A threonine interrupts a run of glycines and greasy side chains on one β-strand of the target, a TonB family protein from Azospirillum, modelled here from what may be a single domain. Such a residue can serve a partner in several ways, offering a hydroxyl for hydrogen bonding, a methyl for packing and a stretch of strand backbone. The partner here is a helical minibinder of 70 residues.

Target sequence: MAGNRDGVAAAGSAAGTAMGSGMNGSAVADAGAGVGSGGADAMRVYLEEVRRRLQARLAVPAEARRLRLGGTVLVRFTVQGDGSVPGESMAVLSGPGVAVLERAALETVARTAPFPPPPKPATVEVPVLFAVSVR

Starting binder: SEKEILLSRFRNYFSKLKKAAGKDEELVEKYVDEMKKIFKELFVKGLMDKEVAKAYNDLAAKVSEINKLL

The structures and binding effects that follow all come from computation, and none has been measured.

That threonine is Thr72. The binder's Phe39 and Tyr56 rest against it and the target's Leu129, while binder Asn57 hydrogen-bonds to its backbone. To one side, binder Phe43 meets target Arg51 and Pro127. To the other, the second and third helices of the binder hold the target's C-terminal tail, Val132 to Arg135. Each step mutates the parent sequence, meaning the best binder so far, and is judged against it.

The first step, p.Lys45His/p.Met48Gln/p.Val63Tyr, is predicted to weaken binding sharply. In the parent, Lys45 touches target Asn4, Met48 lies on target Pro127, and Val63 nestles against Val132 and Val134 of the tail. The variant cannot be placed reliably. A polar amide against proline or a bulky ring between the valines could each be costly.

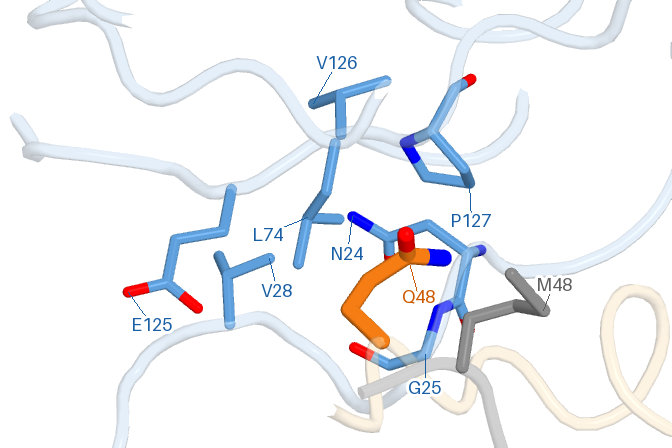
The p.Met48Gln variant laid onto the earlier pose near target Val126 and Pro127, with the old side chain gray, the new one orange and target residues blue. These views use one predicted model apiece and draw its polar contacts as dashes; the text counts only contacts that most of the models share.

With p.Phe39Leu/p.Lys45Tyr/p.Ala60Leu, predicted binding again falls steeply, and no dependable pose emerges. Leucine shrinks the side chain covering target Thr72 and Leu129, and tyrosine replaces the lysine by target Asn4. The binder's Ala60 only grazes target Gly70, Gly71 and Val132, but glycines let a helix approach closely, so there may be no room for leucine.

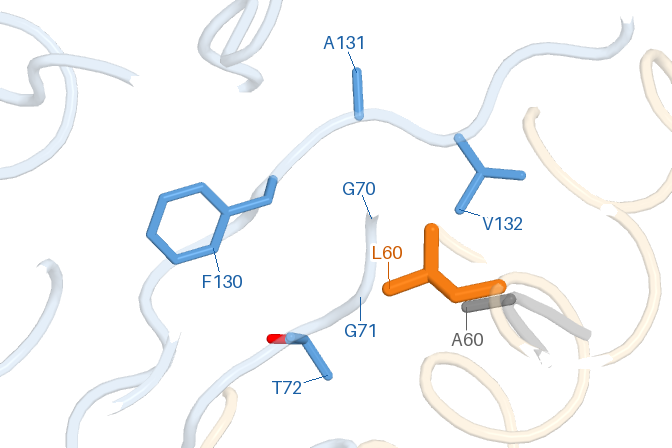
The p.Ala60Leu variant overlaid on the earlier pose, beside target Gly70, Gly71 and Val132.

Next comes p.Lys45Trp/p.Lys50Phe/p.Ala60Ser, which is predicted to weaken binding. The binder shifts, Phe50 settles on target Leu74, Leu93 and Ser94, which lysine merely brushed, and Ser60 hydrogen-bonds to the backbone of target Gly70 and Gly71. Trp45 loses the contact with target Asn4. These mostly look like gains, so the contacts leave the result unexplained.

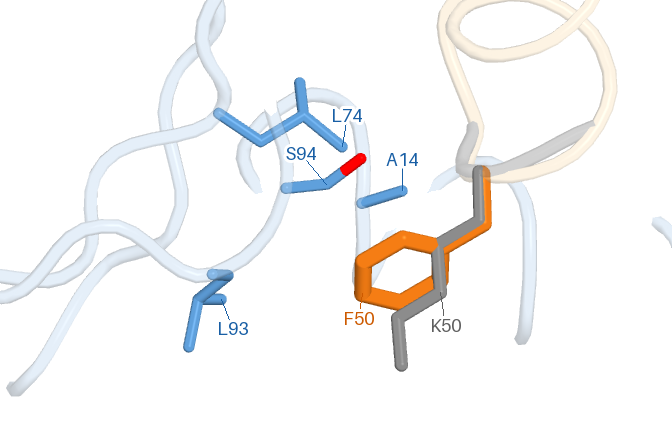
Target Leu74, Leu93 and Ser94 around p.Lys50Phe, with the old binder laid onto the new pose.

The pair p.Asp24Ser/p.Val44Asp is predicted to strengthen binding. Binder position 24 has no steady contact before or after. Val44 skims target Arg5, Asp6 and Arg51, whereas Asp44, in a shifted pose, hydrogen-bonds through its own backbone to Arg51. An acid may suit this arginine-bearing surface, though no salt bridge appears and the serine could contribute indirectly. Both mutations enter the parent sequence.

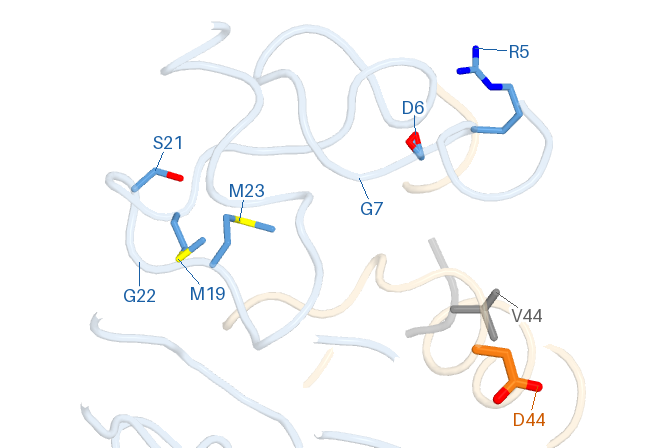
A close view of p.Val44Asp with target Arg5, Asp6 and Gly7.

On that background, p.Glu29Val/p.Tyr56Asn/p.Asp58Glu is predicted to strengthen binding further. Tyr56 spreads over target Gly71, Thr72, Leu129 and Val132 and bonds to the Val132 backbone. The smaller Asn56 concentrates on Thr72, hydrogen-bonding to both its backbone and its side chain. Val29 has less contact with target Val134 than the glutamate did, and position 58 stays clear of the target.

The binder also reseats: its Lys50, Ala53 and Leu59 now meet target Leu74, Thr72 and Val132 respectively, while Phe39 leaves Thr72 and Leu129 and Val63 leaves Val134. An amide matched to the threonine is the likeliest source of the gain, although it is not tested alone. All three mutations are carried forward.

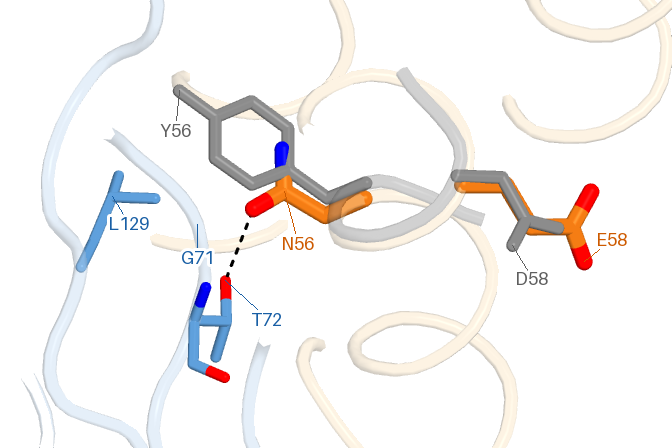
The p.Tyr56Asn/p.Asp58Glu sites with target Gly71, Thr72 and Leu129, the old binder laid onto the new pose.

Predicted binding is essentially unchanged by p.Lys36Gln/p.Phe43His. Gln36 keeps the lysine's hydrogen bond to the backbone of target Val132 and also touches Ala131. His43 occupies the phenylalanine's place among target Arg51, Gln55, Pro127 and Leu129, adding hydrogen bonds to Arg51 and the Pro127 backbone. Both replacements seem to do the old job without a net benefit, and the parent sequence stays.

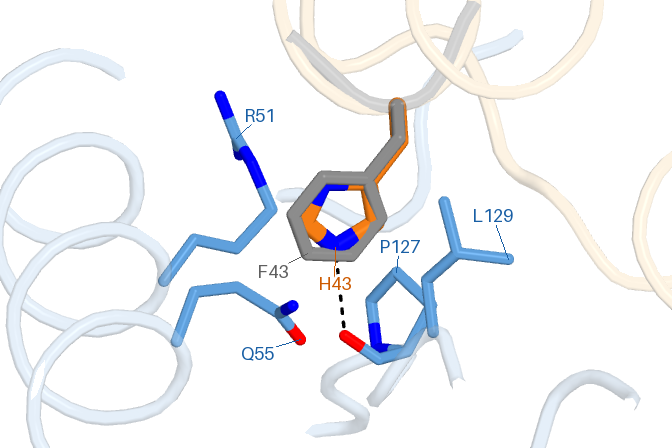
Target Arg51, Gln55, Pro127 and Leu129 surrounding p.Phe43His, with the old binder superposed on the new pose.

The step p.Asn56Asp/p.Leu59Lys/p.Ser64Phe is predicted to weaken binding greatly, leaving the pose uncertain. Aspartate has the shape of asparagine but lacks the amide donor, so it probably cannot pair with target Thr72 in the same way. Lysine also brings a charge to target Val132, and phenylalanine adds bulk where serine just reaches target Leu69.

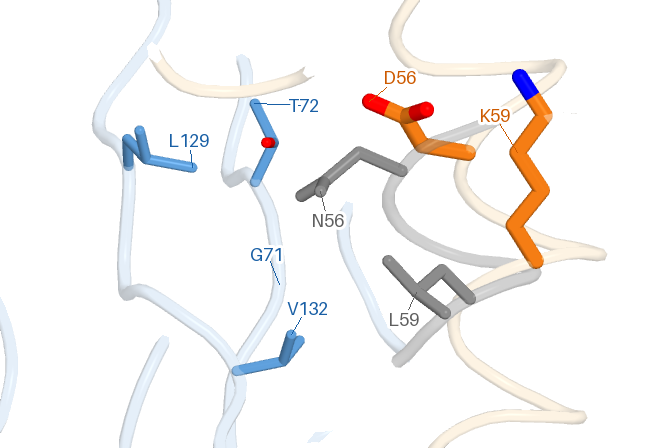
The p.Asn56Asp/p.Leu59Lys variant on the earlier pose, with target Thr72, Leu129 and Val132.

A large predicted loss also follows p.Met48Asn/p.Lys50Asp/p.Asn57Thr, with no trustworthy placement of the binder. In the parent, Met48 covers target Thr72 and Pro127, Lys50 lies along target Leu74, and Asn57 bonds to the Thr72 backbone beside Pro96. All three replacements are shorter and may simply fail to reach.

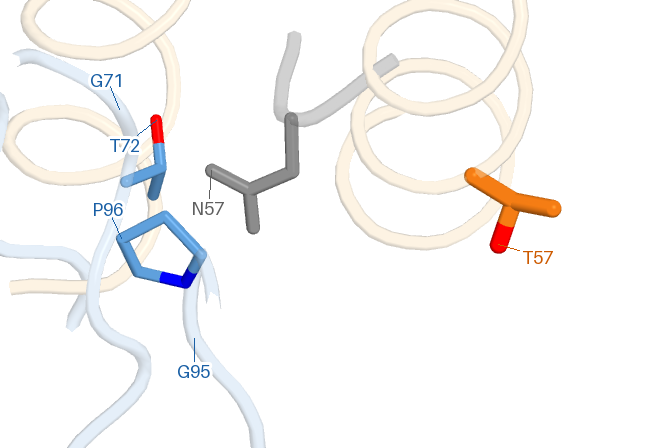
The p.Asn57Thr variant set on the earlier pose near target Thr72, Gly95 and Pro96.

For p.Ala53Lys/p.Asn56Asp/p.Asn57His, the prediction is much weaker binding. Every one of these binder positions touches target Thr72 in the parent. A long charged chain replaces the snug methyl and both hydrogen-bonding amides go, which plausibly explains why the variant finds no settled pose.

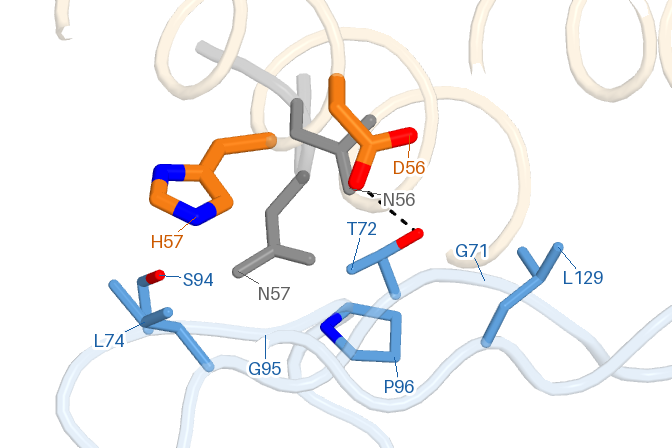
A close-up of p.Asn57His/p.Asn56Asp with target Thr72, Leu74 and Pro96.

Combining p.Met48Asn/p.Asn67Val is predicted to weaken binding severely, and the complex is again ill-defined. The binder's Asn67 normally leans on target Arg68 and hydrogen-bonds to the backbone of Ser133 and Arg135, bonds that a valine side chain cannot make. Losing the methionine over target Pro127 may matter as much.

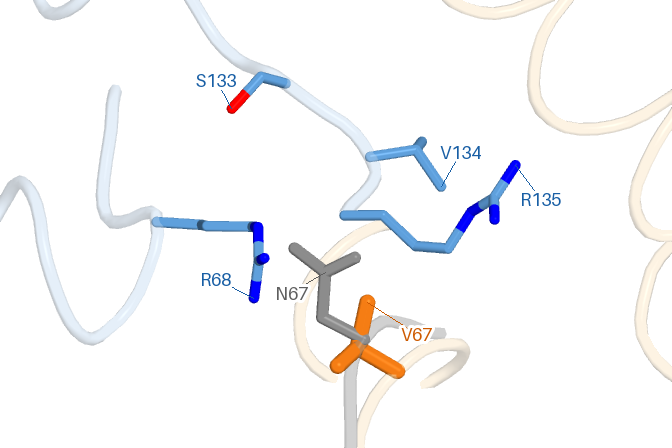
The p.Asn67Val variant overlaid on the earlier pose, by target Arg68, Ser133 and Arg135.

Binding is expected to be far weaker with p.Lys36Leu/p.Lys50Tyr/p.Ala60Asn. Leu36 still touches target Val132 but cannot bond to its backbone, and Tyr50 moves from target Leu74 to Ser94. Asn60 presses on target Gly70, Gly71 and Val132, bonding to the Gly71 backbone. Meanwhile the binder shifts, and its Val28, Leu59 and Asn67 lose contacts with the tail, as though the larger residue at 60 were wedging the partners apart.

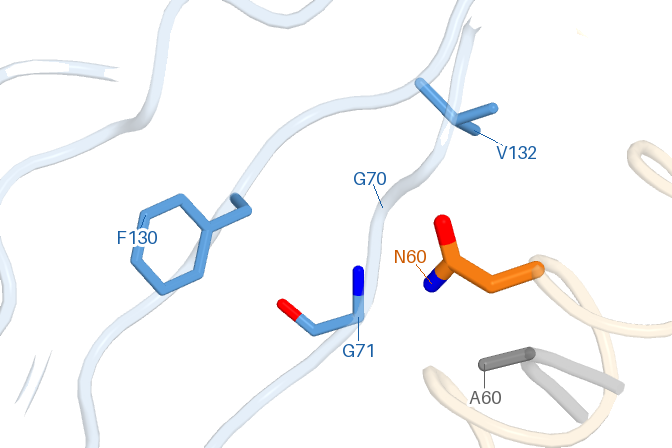
Target Gly70, Gly71 and Val132 around p.Ala60Asn.

Introducing p.Val29Glu/p.Lys40His/p.Asp44Leu is predicted to weaken binding substantially. Locally little happens: position 29 still grazes target Val134, position 40 has no stable partner, and Leu44 gives up what is by now only a faint contact with target Arg51. The pose moves, however. Binder Phe39 and Val63 regain packing, but Phe43 leaves target Leu129, Lys50 leaves Leu74, and Asn56 loses its bond to the Thr72 backbone. These distant losses may account for the drop, though their cause is unclear.

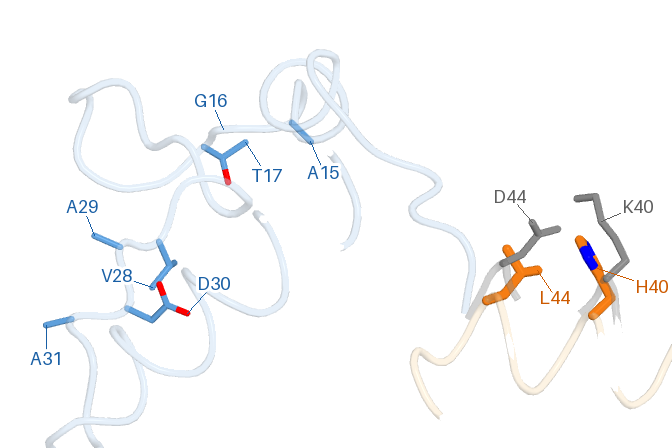
The p.Asp44Leu/p.Lys40His sites with target Ala15 to Thr17 and Val28 to Ala31.

The predicted cost of p.Ala60Glu/p.Leu70Ile is large too. Glu60 pushes against target Gly70 and Gly71, and Ile70 drops the leucine's contact with target Arg135. In the shifted complex, binder Val28 and Leu59 come off the tail and Lys50 comes off target Leu74. The resemblance to the Asn60 variant suggests crowding at the glycines, although position 60 never changes alone.

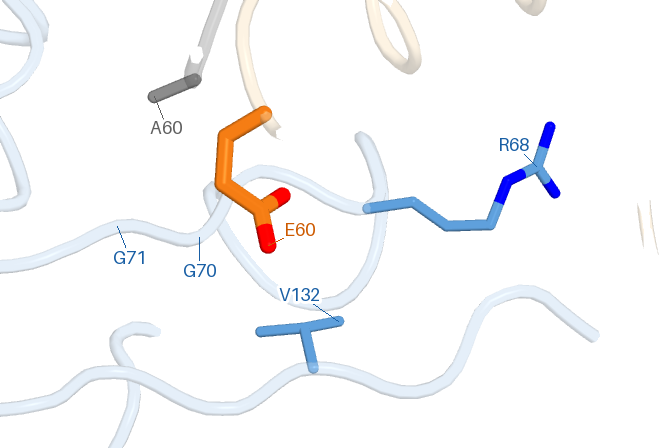
A close view of p.Ala60Glu beside target Arg68, Gly70, Gly71 and Val132.

With p.Phe43His/p.Leu59Ile/p.Asn67Ala, binding is predicted to weaken drastically, and no convincing pose remains. Histidine was tolerated earlier alongside Gln36, so suspicion falls on the other two. Isoleucine changes the shape presented to target Val132, and alanine removes the amide that holds the backbone of target Ser133 and Arg135.

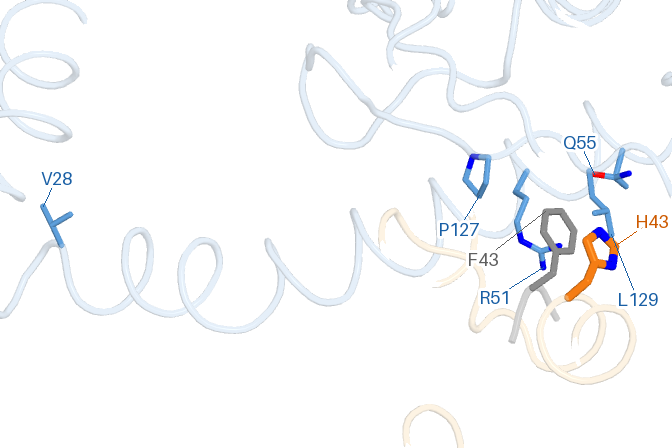
The p.Phe43His site among target Arg51, Gln55, Pro127 and Leu129.

The double mutation p.Ala53Leu/p.Asn56Trp is predicted to weaken binding markedly, with the binder's position left in doubt. Both positions face target Thr72. Tyrosine was once accommodated at 56, but tryptophan gives up the asparagine's hydrogen bonding while leucine adds bulk a helical turn away, probably more than this close approach allows.

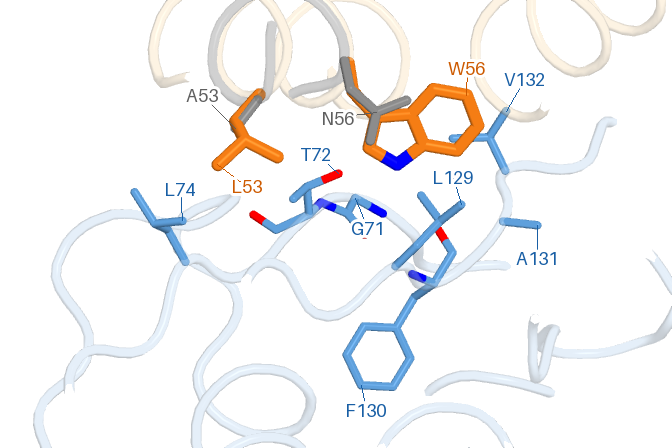
The p.Asn56Trp/p.Ala53Leu variant laid onto the earlier pose, with target Thr72, Leu74 and Leu129.

A steep fall in predicted binding accompanies p.Gly46Trp/p.Asn67Ser, which yields no reliable complex. Gly46 sits in a binder loop at the edge of target Arg51, where tryptophan could clash or distort the turn. Serine remains polar but may be too short to bridge the backbone of target Ser133 and Arg135.

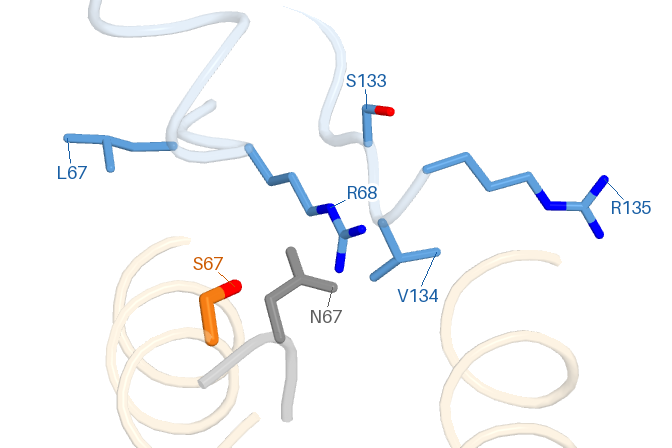
A close-up of p.Asn67Ser with target Arg68, Ser133, Val134 and Arg135.

The best design overall therefore carries p.Asp24Ser/p.Glu29Val/p.Val44Asp/p.Tyr56Asn/p.Asp58Glu. It is predicted to bind far more strongly than the starting binder, through a confidently modelled interface.

Final binder: SEKEILLSRFRNYFSKLKKAAGKSEELVVKYVDEMKKIFKELFDKGLMDKEVAKANNELAAKVSEINKLL

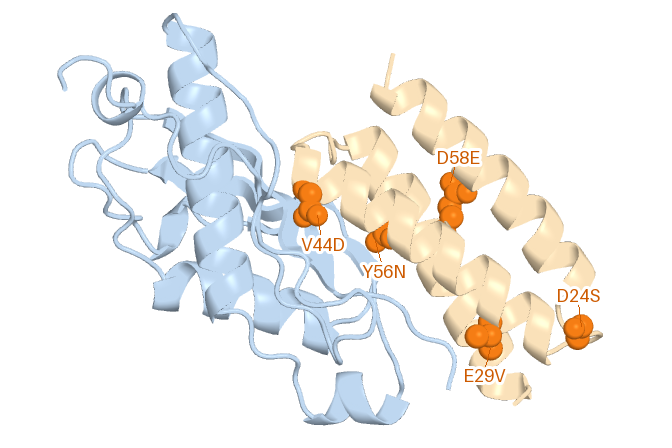
The whole final complex, with the target pale blue, the binder pale orange and side chains that differ from the start shown as orange spheres.

The predictions favor a binder that meets target Thr72 with compact side chains: asparagines at 56 and 57 for hydrogen bonding, and alanine at 53. Around that center they favor a ring at binder position 43 against target Arg51, Gln55, Pro127 and Leu129, methionine at 48 over Pro127, and the long lysine chain at 50 along Leu74. Aspartate at 44, near target Arg51, belongs to the favored combination, though its own role is uncertain.

The target's tail appears to want both nonpolar cover and backbone partners. Binder Val28, Val32, Leu59 and Val63 cover its valines, a donor at 36 bonds to Val132, and Asn67 holds Ser133 and Arg135, with Glu25 forming a salt bridge to that last arginine and Leu70 lying against it. Since mutations always come in groups, the cautions are inferences: avoid anything larger than alanine at 60, bulk at 53, charge or a large ring at 56, shorter polar residues at 48, and loss of the amides at 57 and 67.